# Editing a nanobody against a GIY-YIG nuclease family protein

The target is a GIY-YIG nuclease family protein from Sphingomonadales.

Target sequence: MEKGGWVYIMANRYRGGMYVGVSADLIRRVHRHRTGEGSAHVAERDKTMLVYAERHEEIEQAIVREKRIKRWRREWKFALIEEENPDWRDLWEVWFSKE

Starting nanobody, numbered sequentially along the chain: EVQLVESGGGVVQPGGSLRLSCAASGFTFSIDSMYWYRQAAGIERELIASISSGGTTEYVDSVKGRFTISRDNSENTMYLQMNSLRAEDTGLYYCAALEAPTRGIITNPYLYWGQGTLVTVSS

Computed backbone of the complex, before any changes:
């Protein structure tokens, strides 16, 4: 059984379109968003910047959290992102790119 | 200061098998997902296999059915069993591991990399 899970937000630009997701494997899932690999739903297609992520010890907790965040007003999602990422930096580039 | 040490690379003939290992040590938080990447000459480093902390695996199509990723969480070690090797599998194989807090907002997760282990498939 999955032990942990990630809730994450992808965006297409500063305060732009957003996609909220949940995954047991953050890097693999974000890689799919960035490359368009796999399911290329219209709602996900242009959102290639990782702007937010939070980890939960249990995947079930992440799923509940993700469902709640999906219903939030845009302004609440902005506040969540901007608490630690006020400039909406692409966290993929900051955290995971090897340079 | 997480350290990842790969081993098991070598020279094999097409159709052969190799088993790679990646041992993680020195982590402060928990190791989340672990990954195998490979890099052939002139090509960008490619994510080929992943395994979550709960054991869920994913593979790129080019290795699916031939490679198997596994992990032993009690030893913090990940493995890649490579079967039916082809010349196209030649390259430097890196392990990577995501260190993250057990819960809460992630302010600074970190992806650590090993030094790589060379796999050469030639007749």
């Amino acid at each position: 059984m999955e032990k942990g899970g990630w809730v994450y937000i992808m965006a297409n630009r500063y305060r732009g379109g957003m996609y909220v997701g949940v995954s047991a494997d953050l890097i693999r899932r974000v890689h799919r968003h960035r490359t368009g690999e796999g399911s290329a739903h219209v709602a996900e297609r242009d959102k290639t910047m990782l702007v937010y992520a939070e980890r939960h010890e249990e995947i079930e907790q992440a799923i509940v959290r993700e469902k709640r965040i999906k219903r939030w007003r845009r302004e609440w999602k902005f506040a969540l992102i901007e608490e630690e990422n006020p400039d909406w930096r692409d966290l993929w580039e900051v955290w995971f790119s090897k340079e | 200061e997480v350290q990842l040490v790969e081993s098991g690379g070598g020279v094999v003939q097409p159709g052969g098998s190799l088993r790679l290992s990646c041992a993680a040590s020195g982590f402060t938080f928990s190791i989340d997902s672990m990954y195998w990447y490979r890099q052939a000459a002139g090509i960008e480093r490619e994510l080929i296999a992943s395994i979550s902390s709960g054991g869920t695996t994913e593979y790129v199509d080019s290795v699916k059915g031939r490679f198997t990723i596994s992990r032993d969480n009690s030893e913090n070690t990940m493995y890649l069993q490579m079967n039916s090797l082809r010349a196209e599998d030649t390259g430097l194989y890196y392990c990577a591991a995501l260190e993250a807090p057990t819960r809460g907002i992630i302010t600074n997760p970190y992806l650590y990399w090993g030094q790589g282990t060379l796999v050469t498939v030639s007749s």

Every structure and binding effect described here is predicted by computer, not measured.

## 1. R103G

The first candidate, R103G in CDR3, performs on a par with the starting design in silico. The arginine only grazes target R55 and E57, while glycine makes a backbone hydrogen bond to E57. Binder I105, I106 and T107 each lose some packing, which may offset that gain. The starting design remains the running best.

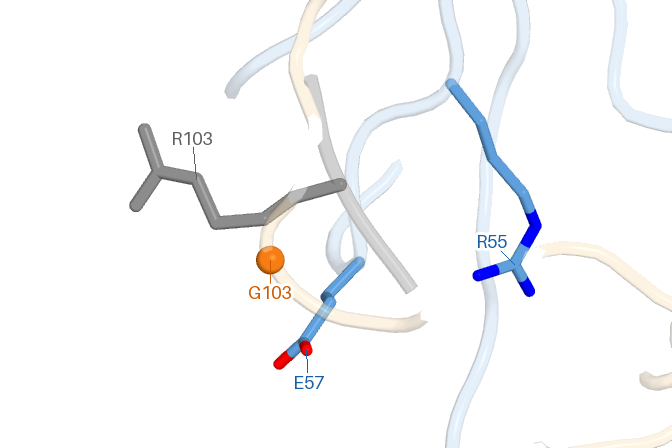
R103G beside target R55 and E57, with the old side chain in gray, the new in orange and the target's residues in blue. Here and below, any dashes link polar atoms that lie close in one sampled model; some don't hold up in repeat predictions, and the text doesn't count them.

## 2. N108L

With N108L in CDR3, the candidate outperforms the running best in silico by a wide margin. Asparagine merely brushes target W95, whereas leucine packs against target E84, N85 and L91. The pose shifts, bringing binder Y37 onto target F96 and binder R45 into a salt bridge with target E99, while binder S50 loses its hydrogen bond to target D25.

Leucine probably suits this spot because it can bury nonpolar surface around target L91, which a polar amide does poorly. The edit is carried forward.

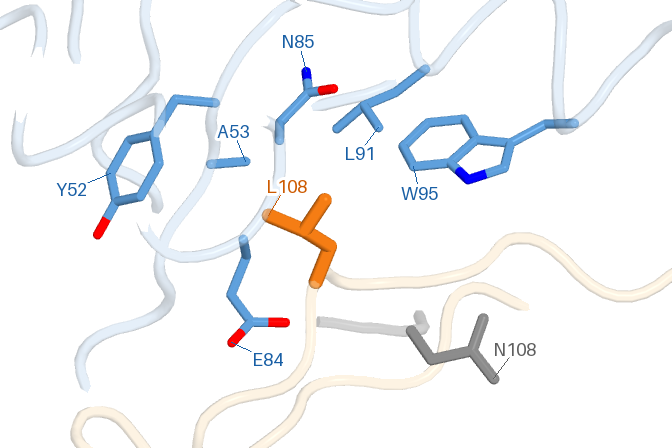
N108L among target Y52, A53, E84, N85, L91 and W95.

## 3. Y35F

Y35F removes a hydroxyl from CDR1 and underperforms badly in silico. Either ring rests against target I27, but only tyrosine can hydrogen-bond to target D25. Binder S50 regains its own bond to D25 without rescuing the candidate, which suggests that the tyrosine hydroxyl is hard to replace. Y35 stays.

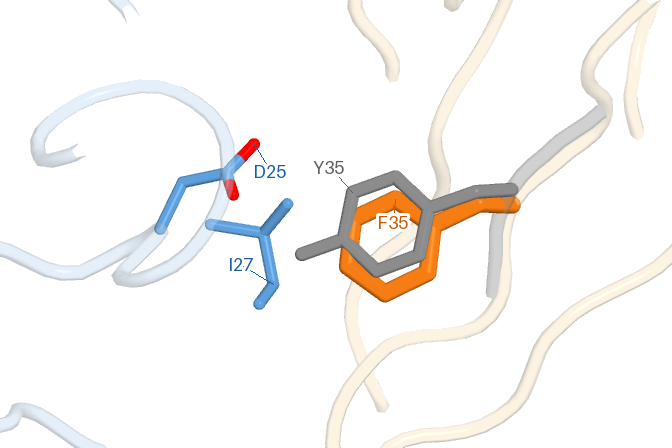
Y35F next to target D25 and I27.

## 4. Y110I

The CDR3 edit Y110I comes out about level with the running best in silico. Tyrosine lies against target W95, which isoleucine scarcely reaches. That aromatic contact therefore seems to contribute little, and the edit is not adopted.

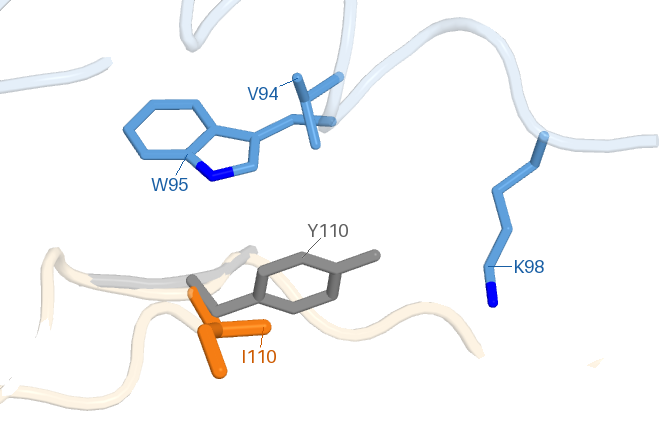
Y110I with target V94, W95 and K98.

## 5. T107W

Placing a large ring in CDR3 with T107W makes no clear difference in silico. Threonine makes only glancing contact with target E84. Tryptophan packs against target W6, but binder R103 comes away from target H56. The added bulk may simply trade one contact for another, and T107 is kept.

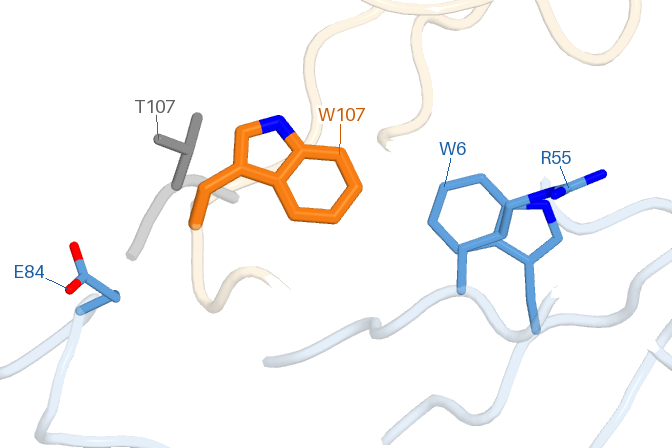
T107W with target W6, R55 and E84.

## 6. L111I

L111I, in CDR3, strongly underperforms the running best in silico. Both isomers pack against target I27, W95 and F96, so their direct contacts do not explain the drop. Among other changes, binder L98 loses its packing with target I27. Isoleucine branches closer to the backbone and may fit this hydrophobic patch less neatly. Leucine remains.

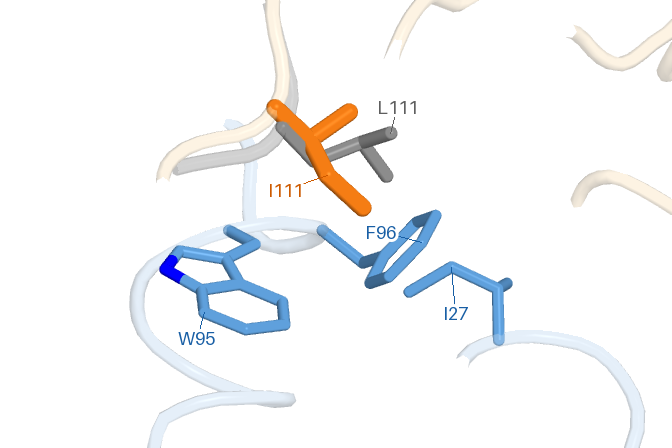
L111I against target I27, W95 and F96.

## 7. I106P

The candidate with I106P in CDR3 outperforms the running best in silico. Isoleucine packs against target E84, proline hardly meets it, and binder R103 loses contact with target H56, so the contacts offer no reason for the gain. Proline restricts the backbone, but it may be enough that isoleucine is gone from a polar setting. The running best now carries I106P/N108L.

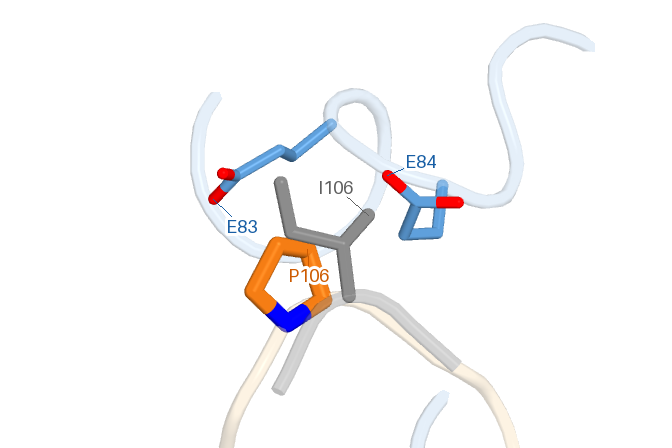
I106P near target E83 and E84.

## 8. L111N

In silico, the CDR3 edit L111N underperforms by a large margin. Leucine sits against target I27, W95 and F96, but the asparagine candidate cannot be placed reliably on the target, so its contacts are unknown. A polar amide is probably a poor partner for these nonpolar side chains, and the edit is dropped.

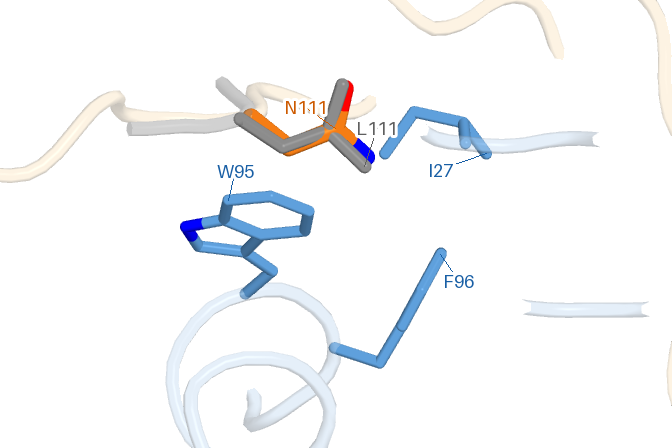
The site of L111N with target I27, W95 and F96.

## 9. D32S

D32S takes a negative charge out of CDR1, and the candidate underperforms heavily in silico. Aspartate forms a salt bridge with target R55 and a hydrogen bond to target W6, and packs against both. Serine keeps no consistent contact, and binder A100 also parts from W6. The site appears to need the reach and charge of the carboxylate, so D32 is retained.

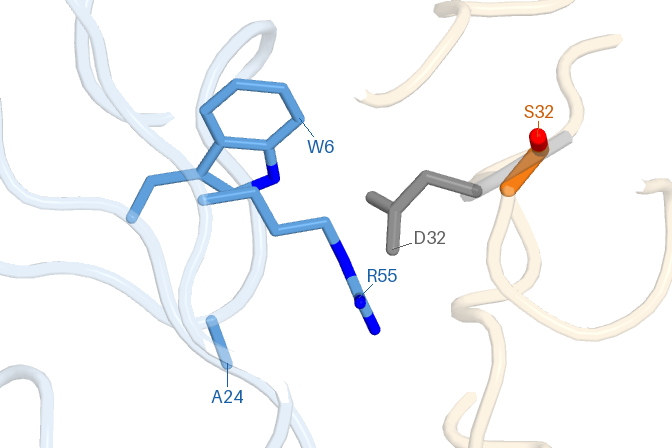
D32S with target W6, A24 and R55.

## 10. L111Y

An aromatic replacement in CDR3, L111Y, greatly underperforms in silico. Tyrosine meets target I27, W95 and F96 just as leucine does, but binder L98 separates from I27 and binder Y110 from W95. The larger ring may crowd its neighbors off the patch. The running best keeps leucine.

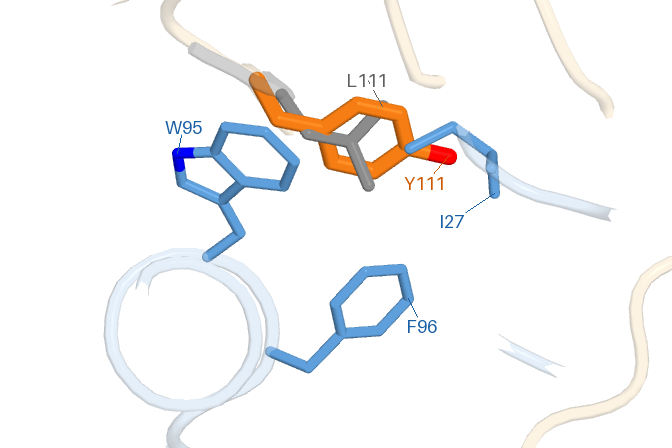
L111Y beside target I27, W95 and F96.

## 11. P109L

Replacing a CDR3 proline through P109L gives a candidate that underperforms sharply in silico. Proline nestles against target W6, A53 and W95 and makes a backbone hydrogen bond to W95. Leucine keeps only the packing with W95, and binder L98 and L108 lose contacts too. The compact ring probably both fits the surface and shapes the loop. The edit is discarded.

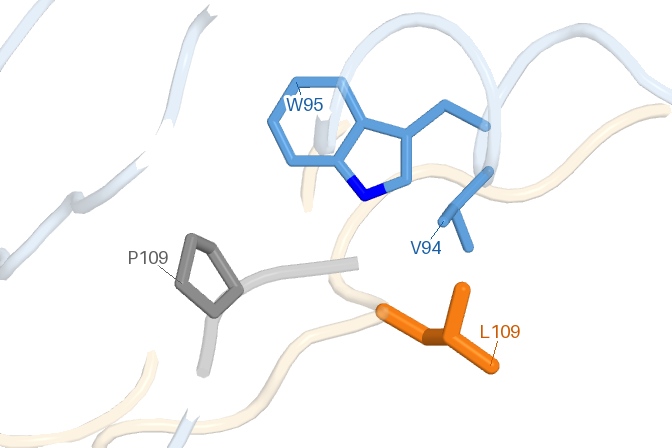
P109L near target V94 and W95, with the old binder laid onto the new pose.

## 12. P109A

P109A, at the same CDR3 position, also underperforms by a wide margin in silico. Alanine preserves the packing with target W6 and the backbone hydrogen bond to target W95, but no longer packs against target A53 or W95. Small size alone seems insufficient without proline's ring surface or rigidity. P109 stays.

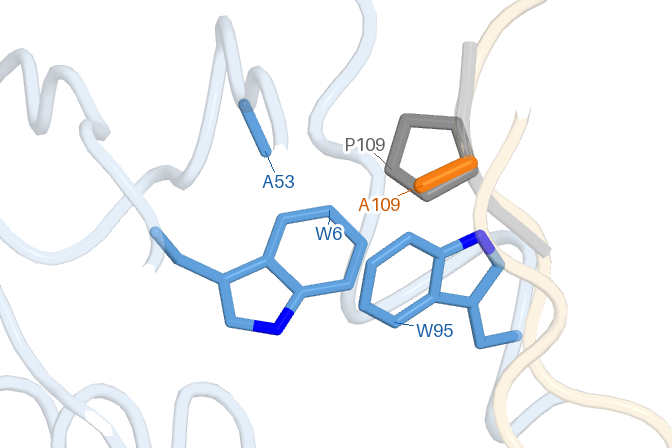
P109A with target W6, A53 and W95.

## 13. P106R

P106R brings a positive charge into CDR3 and outperforms the running best in silico. Like proline, arginine only skims target E84, so direct contact does not account for the gain. Elsewhere, binder S50 hydrogen-bonds to target D25, and binder R103 forms a salt bridge with target E54 while nearing the like-charged target R65. Some packing with target W6 and W95 is lost.

The benefit may come from this rearrangement, or from a general attraction to the acidic target E83 and E84. Arginine is carried forward alongside L108.

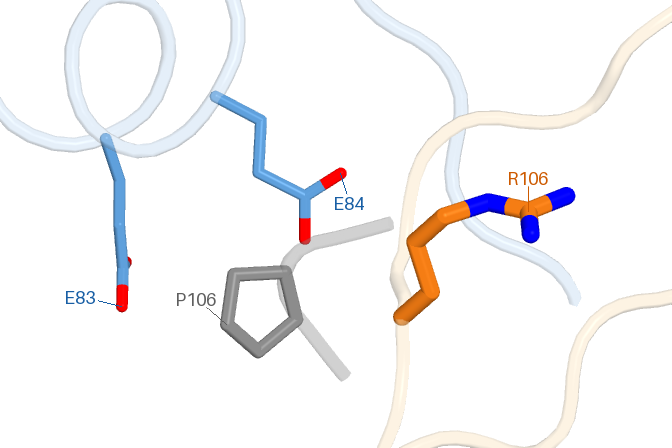
P106R near target E83 and E84.

## 14. A100L

Enlarging a CDR3 side chain with A100L makes the candidate underperform severely in silico. Alanine and leucine both pack against target R55, so the extra carbons find no new partner. Meanwhile, target E54 loses its salt bridge with binder R103 and its packing with binder T107. The bulk may push the loop out of position, and the edit is set aside.

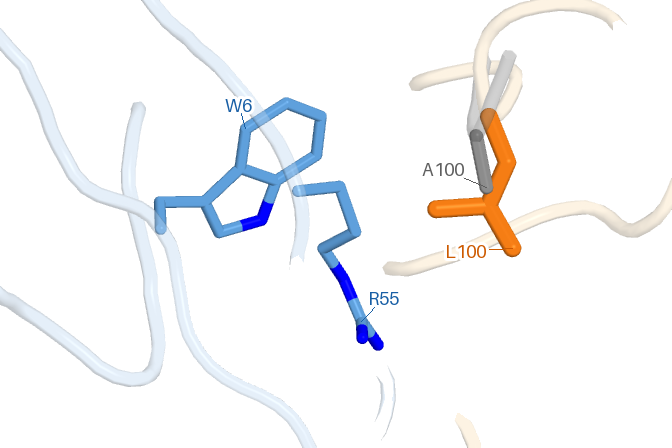
A100L beside target W6 and R55.

## 15. L108G

L108G strips a side chain from CDR3 and strongly underperforms in silico. In the running best, leucine packs against target Y52, E84 and L91 and makes a backbone hydrogen bond to E84. Glycine has no lasting contact, and neighboring binder T107 lets go of target Y52, E54 and E84. Leucine appears to anchor this stretch of the loop, and it is kept.

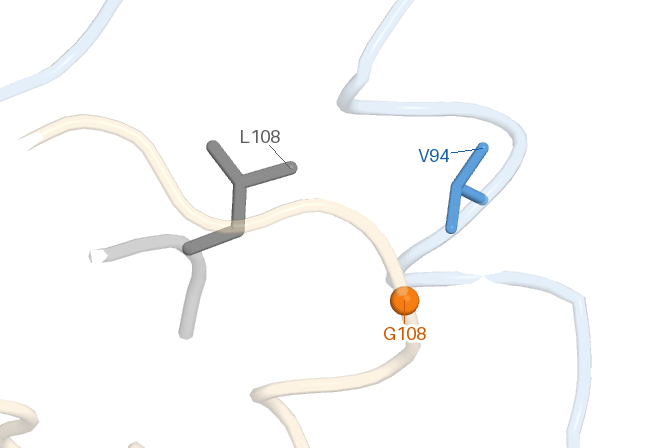
L108G with target V94, the old binder superimposed on the new pose.

## 16. Y35K

The CDR1 candidate Y35K underperforms the running best in silico. Lysine replaces tyrosine's hydrogen bond to target D25 with a salt bridge and still lies against target I27. However, binder S50 loses its bond to D25, binder E58 sits near that like charge, and framework Y37 and L47 lose contacts with target H31. The new charge pair apparently cannot pay for the disruption, so tyrosine remains.

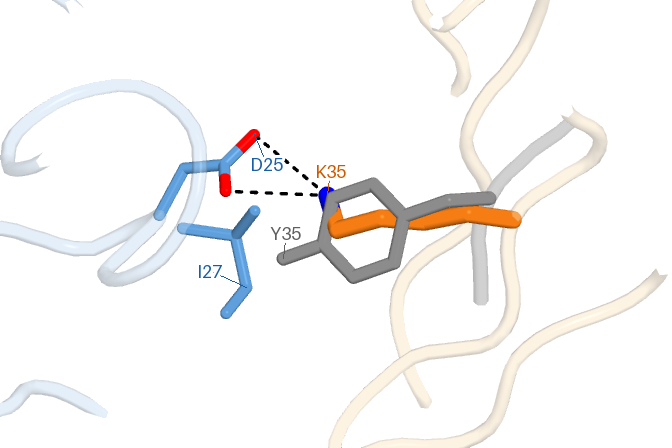
Y35K next to target D25 and I27.

## 17. A100I

A100I, in CDR3, underperforms in silico. Isoleucine packs against target R55 as alanine does. Binder P101 gains contact with target W6, and the salt bridge from binder R103 moves from target E54 to E57. As with leucine, a larger residue here seems to rearrange the loop unfavorably. Alanine stays.

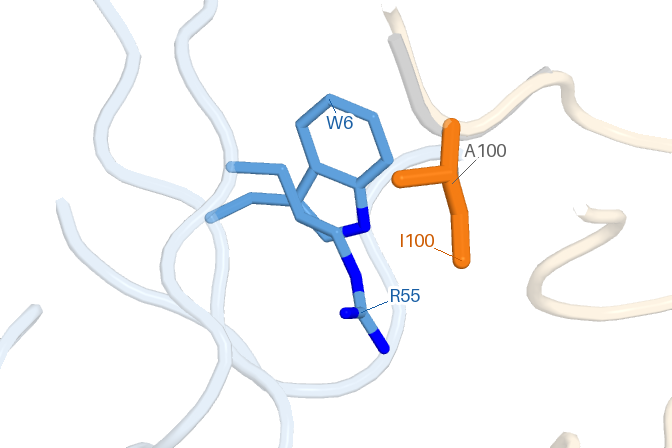
A100I beside target W6 and R55.

## The final design and what the target wants

The overall best is candidate 13, which carries I106R/N108L relative to the starting nanobody and far outperforms it in silico, with a confidently predicted interface.

Final sequence: EVQLVESGGGVVQPGGSLRLSCAASGFTFSIDSMYWYRQAAGIERELIASISSGGTTEYVDSVKGRFTISRDNSENTMYLQMNSLRAEDTGLYYCAALEAPTRGIRTLPYLYWGQGTLVTVSS

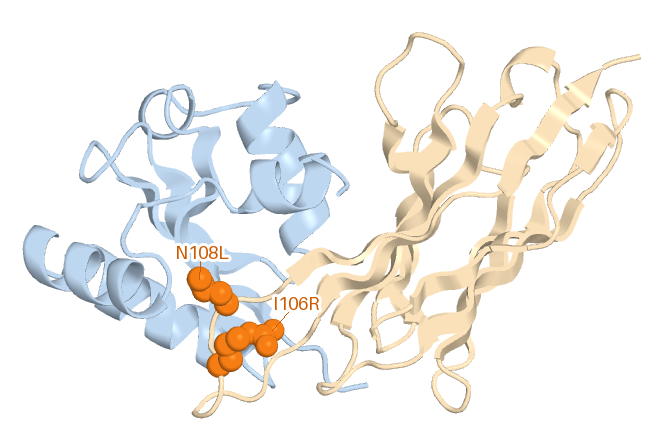
The whole final complex, with the target in pale blue, the binder in pale orange and the side chains that differ from the start as orange spheres.

The predictions favor a CDR3 with closely fitted nonpolar side chains: leucine at 108 against target Y52, E84 and L91, proline at 109 against target W6, A53 and W95, and leucine at 111 against target I27, W95 and F96. In CDR1 they favor specific polar partners, with aspartate at 32 for target R55 and W6, and tyrosine at 35 offering its hydroxyl to target D25 and its ring to target I27.

Binder position 106 makes little direct contact and does best with arginine among the residues tried, while 103, 107 and 110 each tolerate the edit tested in earlier designs. Predicted binding suffers when A100 is enlarged, when D32 or Y35 is replaced, when L108 loses its side chain or P109 its ring, and when L111 is exchanged, even for a residue as similar as isoleucine.